# Mutating a nanobody against a mycobacterial PE domain-containing protein

The surface this nanobody covered, on a PE domain-containing protein from Mycobacterium, was a patch of strands bordered by a short stretch of helix and threonine-rich loops. It mixed aromatic side chains with polar and charged ones.

Target sequence: MSAGPIVIANGISLTPAPGWTLTNRGPNWVTLYNADSTARIQVEVKPAGGADILAELQADINRLTSTPTTGLTNVTNLTGPSVKARHGANFQQQASIDYTADISTQQGTIPVLGVFDELLNTSTLLSAFIDYREDGEASTHSADSGGMMINSML

Starting nanobody: QVQLQESGGGSVQPGGSLTLSCAASGYTFDQYASGWFRQAPGKENEGVAAIDNLGLYVTYADSVKGRFTISRDNAKDTVYLRMNSLKPEDTAIYYCASFEEGFTYNEEDFYWGQGTQVTVSS

Modelled complex:
Amino acid sequence: MSAGPIVIANGISLTPAPGWTLTNRGPNWVTLYNADSTARIQVEVKPAGGADILAELQADINRLTSTPTTGLTNVTNLTGPSVKARHGANFQQQASIDYTADISTQQGTIPVLGVFDELLNTSTLLSAFIDYREDGEASTHSADSGGMMINSML
Amino acid sequence: QVQLQESGGGSVQPGGSLTLSCAASGYTFDQYASGWFRQAPGKENEGVAAIDNLGLYVTYADSVKGRFTISRDNAKDTVYLRMNSLKPEDTAIYYCASFEEGFTYNEEDFYWGQGTQVTVSS
């Protein structure tokens, strides 16, 4: 294996997909980009405010989109939220929303396609919030990479 | 010790241009987002522009979109604000800031410069 797990917080780790590298981190969060910087995953591990994973996902989306450095505008949910059970040691529920947005770059504004995910440990209420996104107009299909990295956290 | 040093301020006529620079030292500059804030006399501090740690994404206040451009050079540990089409209402002390790119935004945790004056008057 060419890349090993990255420890985020609270015993939670993420294994980078092939070609993905850690580009930034803090005490409970990490950011990774694919090789050509056309896709990004950012993960935060924290206590949930409660046991309702949809409420937690919406609160985390609101907090993220209020942060000045996100670069996201015109965030539009493409799908209603979905919730599914997961059989992981760390997390037993996952909620997801696909979204579109615009992102401002030094060369101009471009569209992005993304997924917001929440993972929840139903016993401890530890949660992980994940923002995965890629350049919508020029992106290669990177969805397998995002899913692979999320699955490595379970 | 962390230092942020602004330069490039001054006086210009309306419609003029200035470029501000902020040289960073004493920390790992390329792991932090950077931004410019301004405060006019008697007014609250206002965010003007921000740029992520890699220089890929930028954000602007509505009042400066299309006129101001933020950029950074991580090889020189420097962030810039190019200001075109300046108006009297842009008159303020401009402050450079550095901050973590996490999910929690708290201005008390930022590194701040000492400020540089920009004055736009005829």

Numbering runs sequentially along each chain and follows no antibody scheme. None of these binders was made or assayed, so every structure and outcome here is a computed prediction.

At the start, the nanobody's CDR2 lay against the target's Y33 and I103 to Q106, while CDR3 reached the area around the target's W29, Q42 and L64. Each variant was built on the best design so far, which I call the baseline.

## 1. D52S and F103D

The binder's D52, in CDR2, grazed target Y33. Its F103, in CDR3, nestled among target W29, Q42, V43, E44, L64 and F129, with a backbone hydrogen bond to R63.

Together the mutations were expected to lower affinity sharply, and the baseline stayed. The variant had no reliable pose. Putting a charge where a large hydrophobic ring had been was probably costly, though D52S may have contributed.

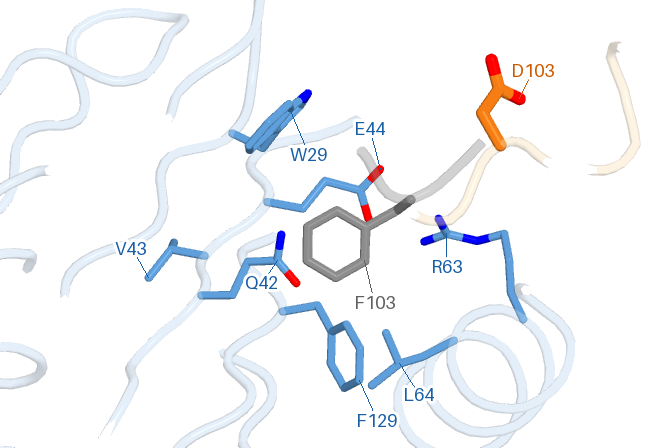
F103D overlaid on the baseline pose near target W29, L64 and F129, with the old side chain gray, the new one orange and target residues blue. Throughout, dashed lines are the polar contacts of just the one model drawn; the text follows the consensus of the predictions, so the two can differ.

## 2. G102Q and F103S

In CDR3, G102 brushed target W29 and T67, next to F103 and its broad contact patch.

The pair was predicted to be strongly affinity-reducing and was discarded. Again the binder could not be placed with confidence. Serine may have been too small to replace the ring, or glutamine too bulky to replace glycine.

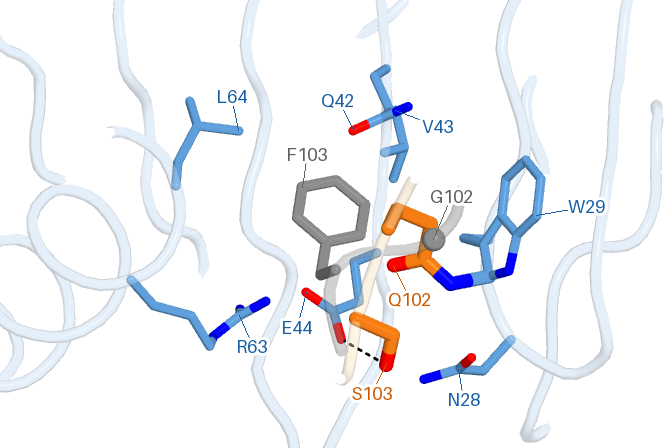
F103S and G102Q beside target W29, Q42, E44 and L64.

## 3. S34M and E100D

S34, in CDR1, had no lasting target contact, and E100, in CDR3, skimmed target P27 and W29.

As I read the prediction, this was a gain for binding, and it became the baseline. M34 stayed clear of the target, D100 lightly touched W29, and the binder's Y105 picked up target T67. Subtle repositioning of CDR3 may have helped, but neither mutation can be credited alone.

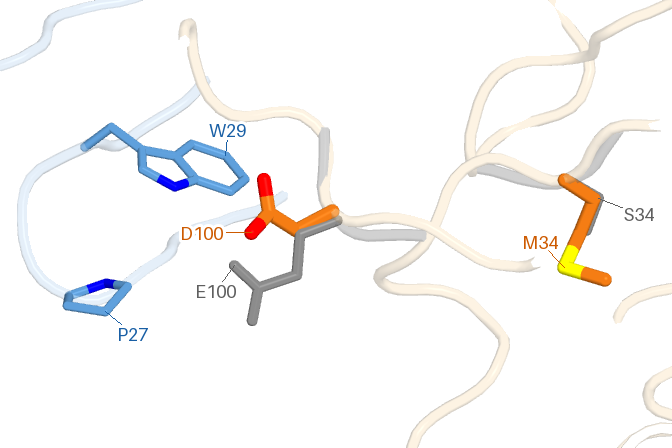
E100D and S34M, with target P27 and W29.

## 4. D30S and A33G

Neither D30 nor A33, both in CDR1, made steady contact with the target.

Introduced into the binder, these mutations improved the predicted affinity, and both were carried forward. The new residues also stayed off the target, and the binder's T59 stopped resting against target P68. The contacts did not explain the gain.

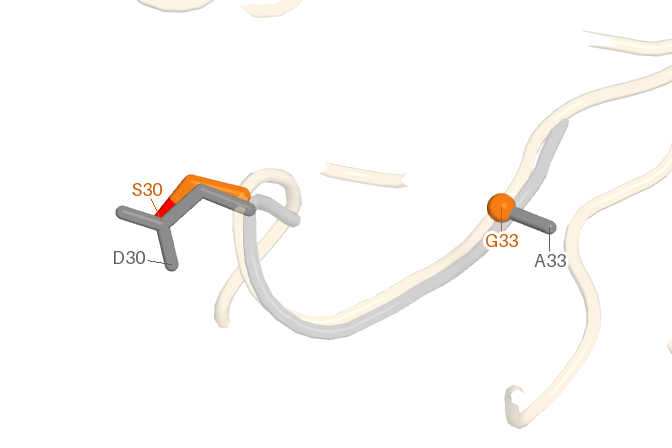
A33G and D30S, with no target residue near enough to draw.

## 5. A50G and G55D

In CDR2, A50 leaned on target T69, and the backbone of G55 hydrogen-bonded to target Q106.

With this pair, modelled binding dropped, so the baseline stood. G50 lost T69, while D55 still bonded to Q106. Elsewhere, binder I70 gained a backbone bond to target Q106 and F103 reached target D131, but T59 lost its bond to the backbone of target G71. The losses along the target's T69 loop may have outweighed the additions.

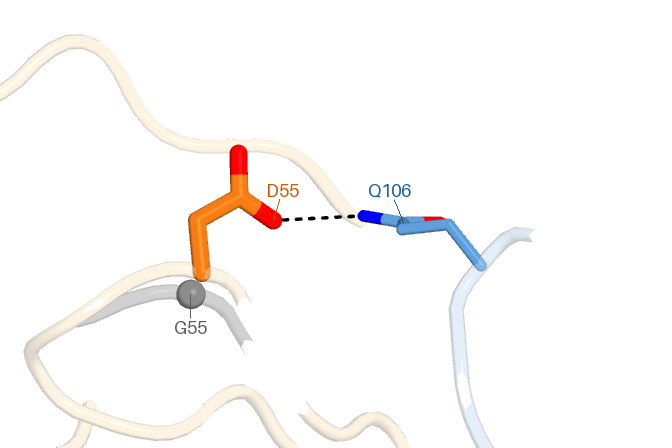
G55D next to target Q106.

## 6. A50E and G102N

A50 supplied a methyl group against target T69, while G102 sat at the fringe of target W29 and Q42.

This variant was predicted to be a far weaker binder than the baseline and was set aside. No dependable pose emerged. Both positions may have lacked room for a larger polar side chain.

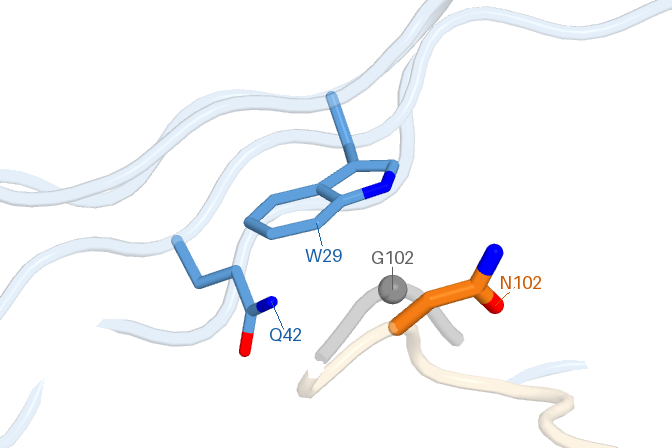
G102N with target W29 and Q42.

## 7. Y57F and D100M

Y57, in CDR2, lay against target Y33, I103 and T105. In this baseline, D100 rested on target W29.

The mutations were expected to reduce affinity greatly and were not kept. With no trustworthy pose, the cause stayed unclear. Both removed polar groups, a hydroxyl and a carboxylate, either of which might have helped hold its loop in place.

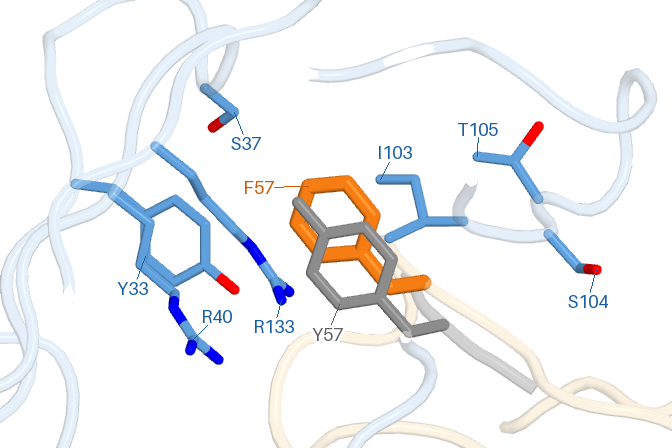
Y57F among target Y33, R40, I103, T105 and R133.

## 8. I51T and Y105P

I51, in CDR2, just reached target Q106, and Y105, in CDR3, covered target T67 and P68.

The computed verdict was affinity-reducing, leaving the baseline in place. T51 still grazed Q106, while P105 kept T67 but lost P68. Binder N53 and F103 gained contacts with target N24 and D131, respectively. Proline covers less surface than tyrosine and restricts the backbone, which could explain the decline.

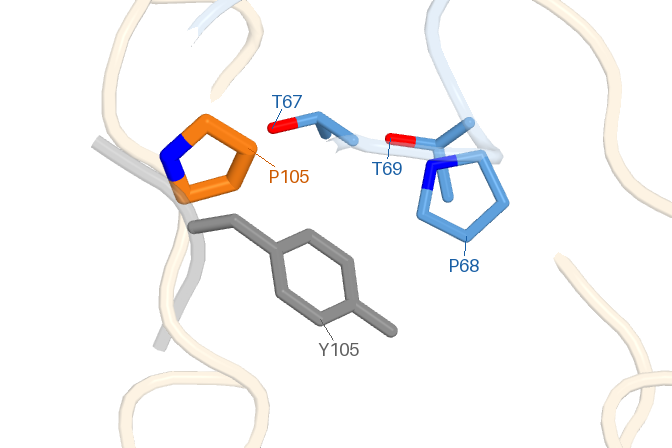
Y105P beside target T67, P68 and T69.

## 9. G55V and E101D

G55 made its backbone bond to target Q106. E101, in CDR3, hydrogen-bonded to target N24, lay against W29 and bonded through its backbone to Q42.

To my eye, the prediction showed a heavy loss for binding, and the pair was dropped. The pose was too uncertain to read. Branched valine may have strained a turn suited to glycine, and aspartate shortened the reach of position 101.

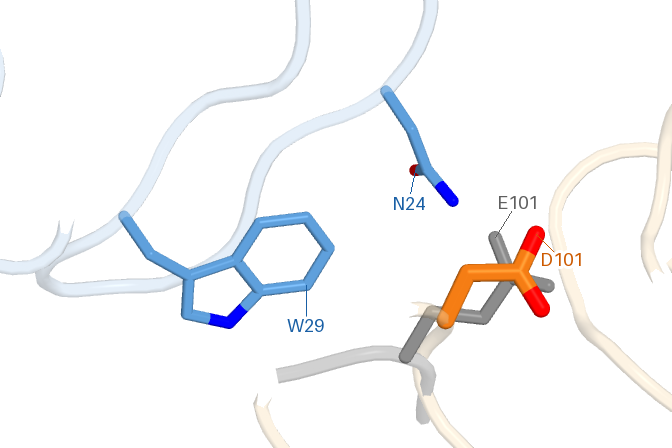
E101D near target N24 and W29.

## 10. E101L and Y105S

E101 linked target N24, W29 and Q42, while Y105 lay over target T67 and P68.

Once these mutations were in, predicted affinity was badly compromised, so the baseline remained. L101 kept only the backbone bond to Q42, and S105 hardly reached T67. Binder L54 lost target T23, although F103 gained D131. Giving up a side-chain hydrogen bond and an aromatic surface together probably loosened CDR3.

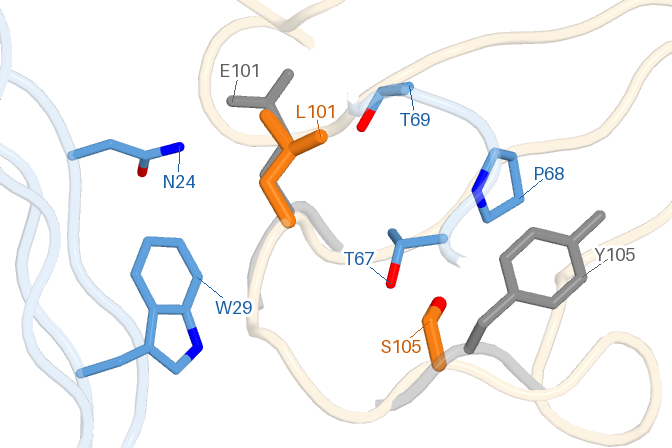
E101L and Y105S with target N24, W29, T67, P68 and T69.

## 11. F99Y and T104D

In CDR3, F99 pressed against target T69, and T104 made glancing contact with target E44 and R63.

Modelled binding rose with this pair, which became the new baseline. Y99 kept T69, and D104 formed a salt bridge with R63, despite lying near the negatively charged E44. The salt bridge was the likeliest source of the gain, though the added tyrosine hydroxyl could have shared in it.

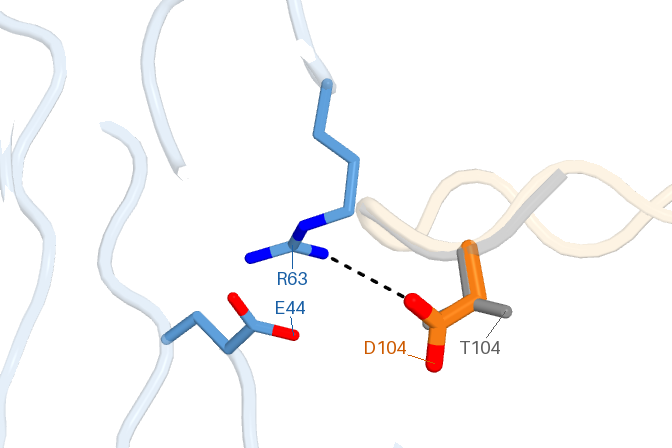
T104D with target E44 and R63.

## 12. Y99H and E101D

Y99 rested against target T69, and E101 engaged target N24, W29 and Q42.

Next to the baseline, this was computed to be a much weaker binder, and it went no further. H99 and D101 kept those same contacts, but the pose shifted and binder T59 lost its bond to target G71. Shorter side chains may have held their partners only by pulling the binder out of position.

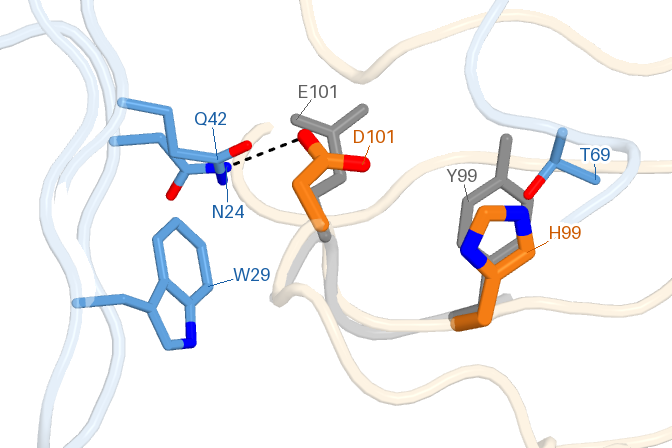
E101D and Y99H with target N24, W29, Q42 and T69.

## 13. D104L and Y105R

D104 paired with target R63 close to E44, and Y105 now spanned target T67, P68 and T69.

These mutations were expected to cut affinity steeply and were rejected. L104 touched R63 without a salt bridge, while R105 met T67 and hydrogen-bonded to T69 but lost P68. Binder D100 gained a hydrogen bond to target W29, and F103 a backbone bond to E44 and contact with D131, while L54 lost target T23. The new contacts apparently could not replace the charge pair and the ring.

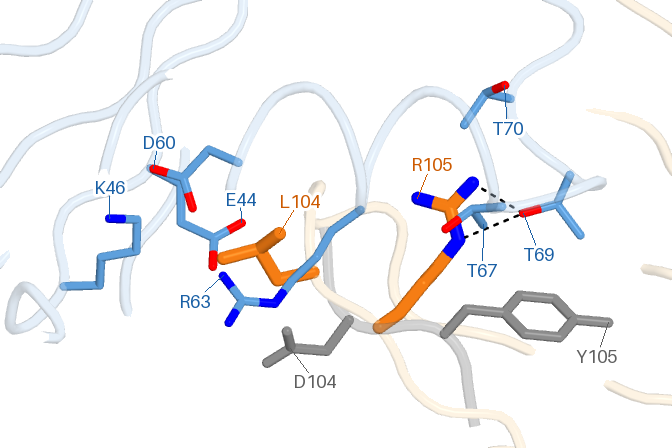
Y105R and D104L near target E44, R63, T67 and T69.

## 14. G102S and F103S

G102 skirted target W29 and Q42. F103 sat among target Q42, E44, L64 and F129, its backbone bonded to R63.

The prediction marked the pair as severely affinity-reducing, and the baseline held. As with every earlier change at either position, no credible pose resulted. That suggested the glycine and phenylalanine formed a key anchor, although neither was mutated alone.

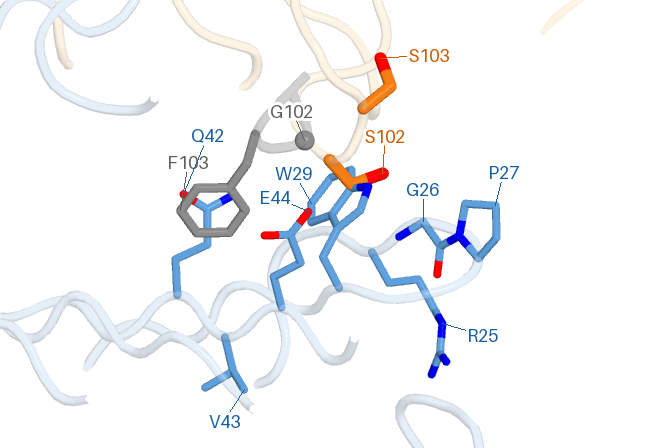
F103S and G102S overlaid on the baseline pose, near target W29, Q42, V43 and E44.

## 15. Q31R and V58I

Q31, in CDR1, bonded through its backbone to target N24. V58, in CDR2, paired backbone to backbone with target S104 and nestled against S104, T105 and Q106.

I read this as a large predicted loss for binding, and it was not adopted. R31 kept N24 and added a bond to the backbone of target R25. I58 kept its backbone pairing but no longer packed against S104. Binder Y57 traded target Y33 and T105 for R40 and R133, so the bulkier isoleucine may have dislodged its neighbor.

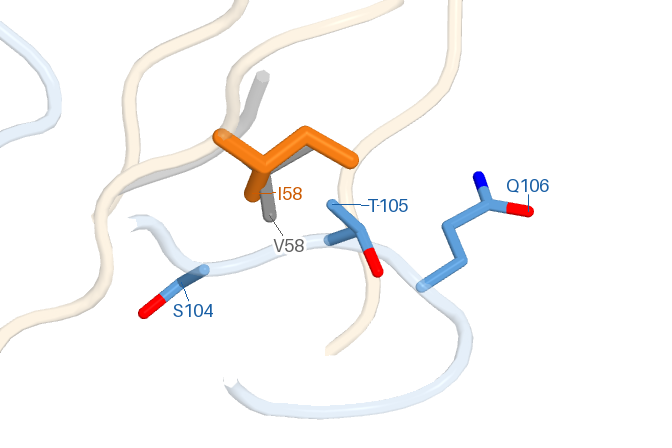
V58I against target S104, T105 and Q106.

## What this target wants from a binder

The best design was variant 11, carrying D30S, A33G, S34M, F99Y, E100D and T104D. It had a confidently modelled interface and was predicted to bind far better than the start.

Final nanobody: QVQLQESGGGSVQPGGSLTLSCAASGYTFSQYGMGWFRQAPGKENEGVAAIDNLGLYVTYADSVKGRFTISRDNAKDTVYLRMNSLKPEDTAIYYCASYDEGFDYNEEDFYWGQGTQVTVSS

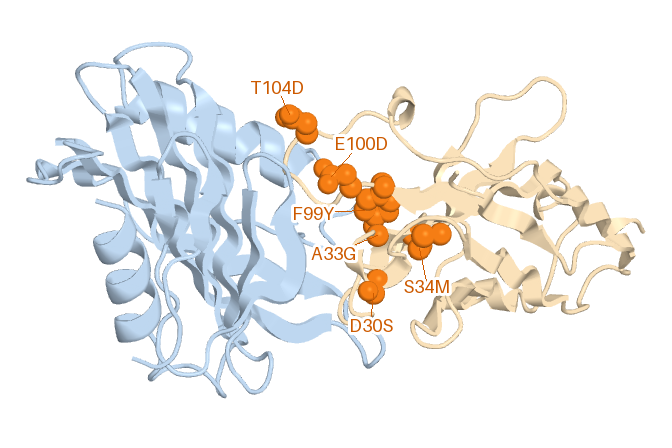
The final complex, with the target pale blue, the binder pale orange and side chains that differ from the start as orange spheres.

In CDR3, the predictions favored glycine at 102 and phenylalanine at 103, with the ring against target L64 and F129. Around them, they favored glutamate at 101 to reach target N24, aspartates at 100 and 104 facing target W29 and R63, and tyrosines at 99 and 105 along the target's T67 to T69 loop.

In CDR2, they favored keeping L54, L56 and Y57 against target Y33, valine at 58 paired with target S104, and the small A50 and G55.

Since mutations always came in pairs, these preferences remain inferences. The predictions argued against replacing the CDR3 rings with small or charged residues, enlarging the interface glycines, shortening E101 or removing its carboxylate, and accepting new peripheral contacts at the expense of established ones.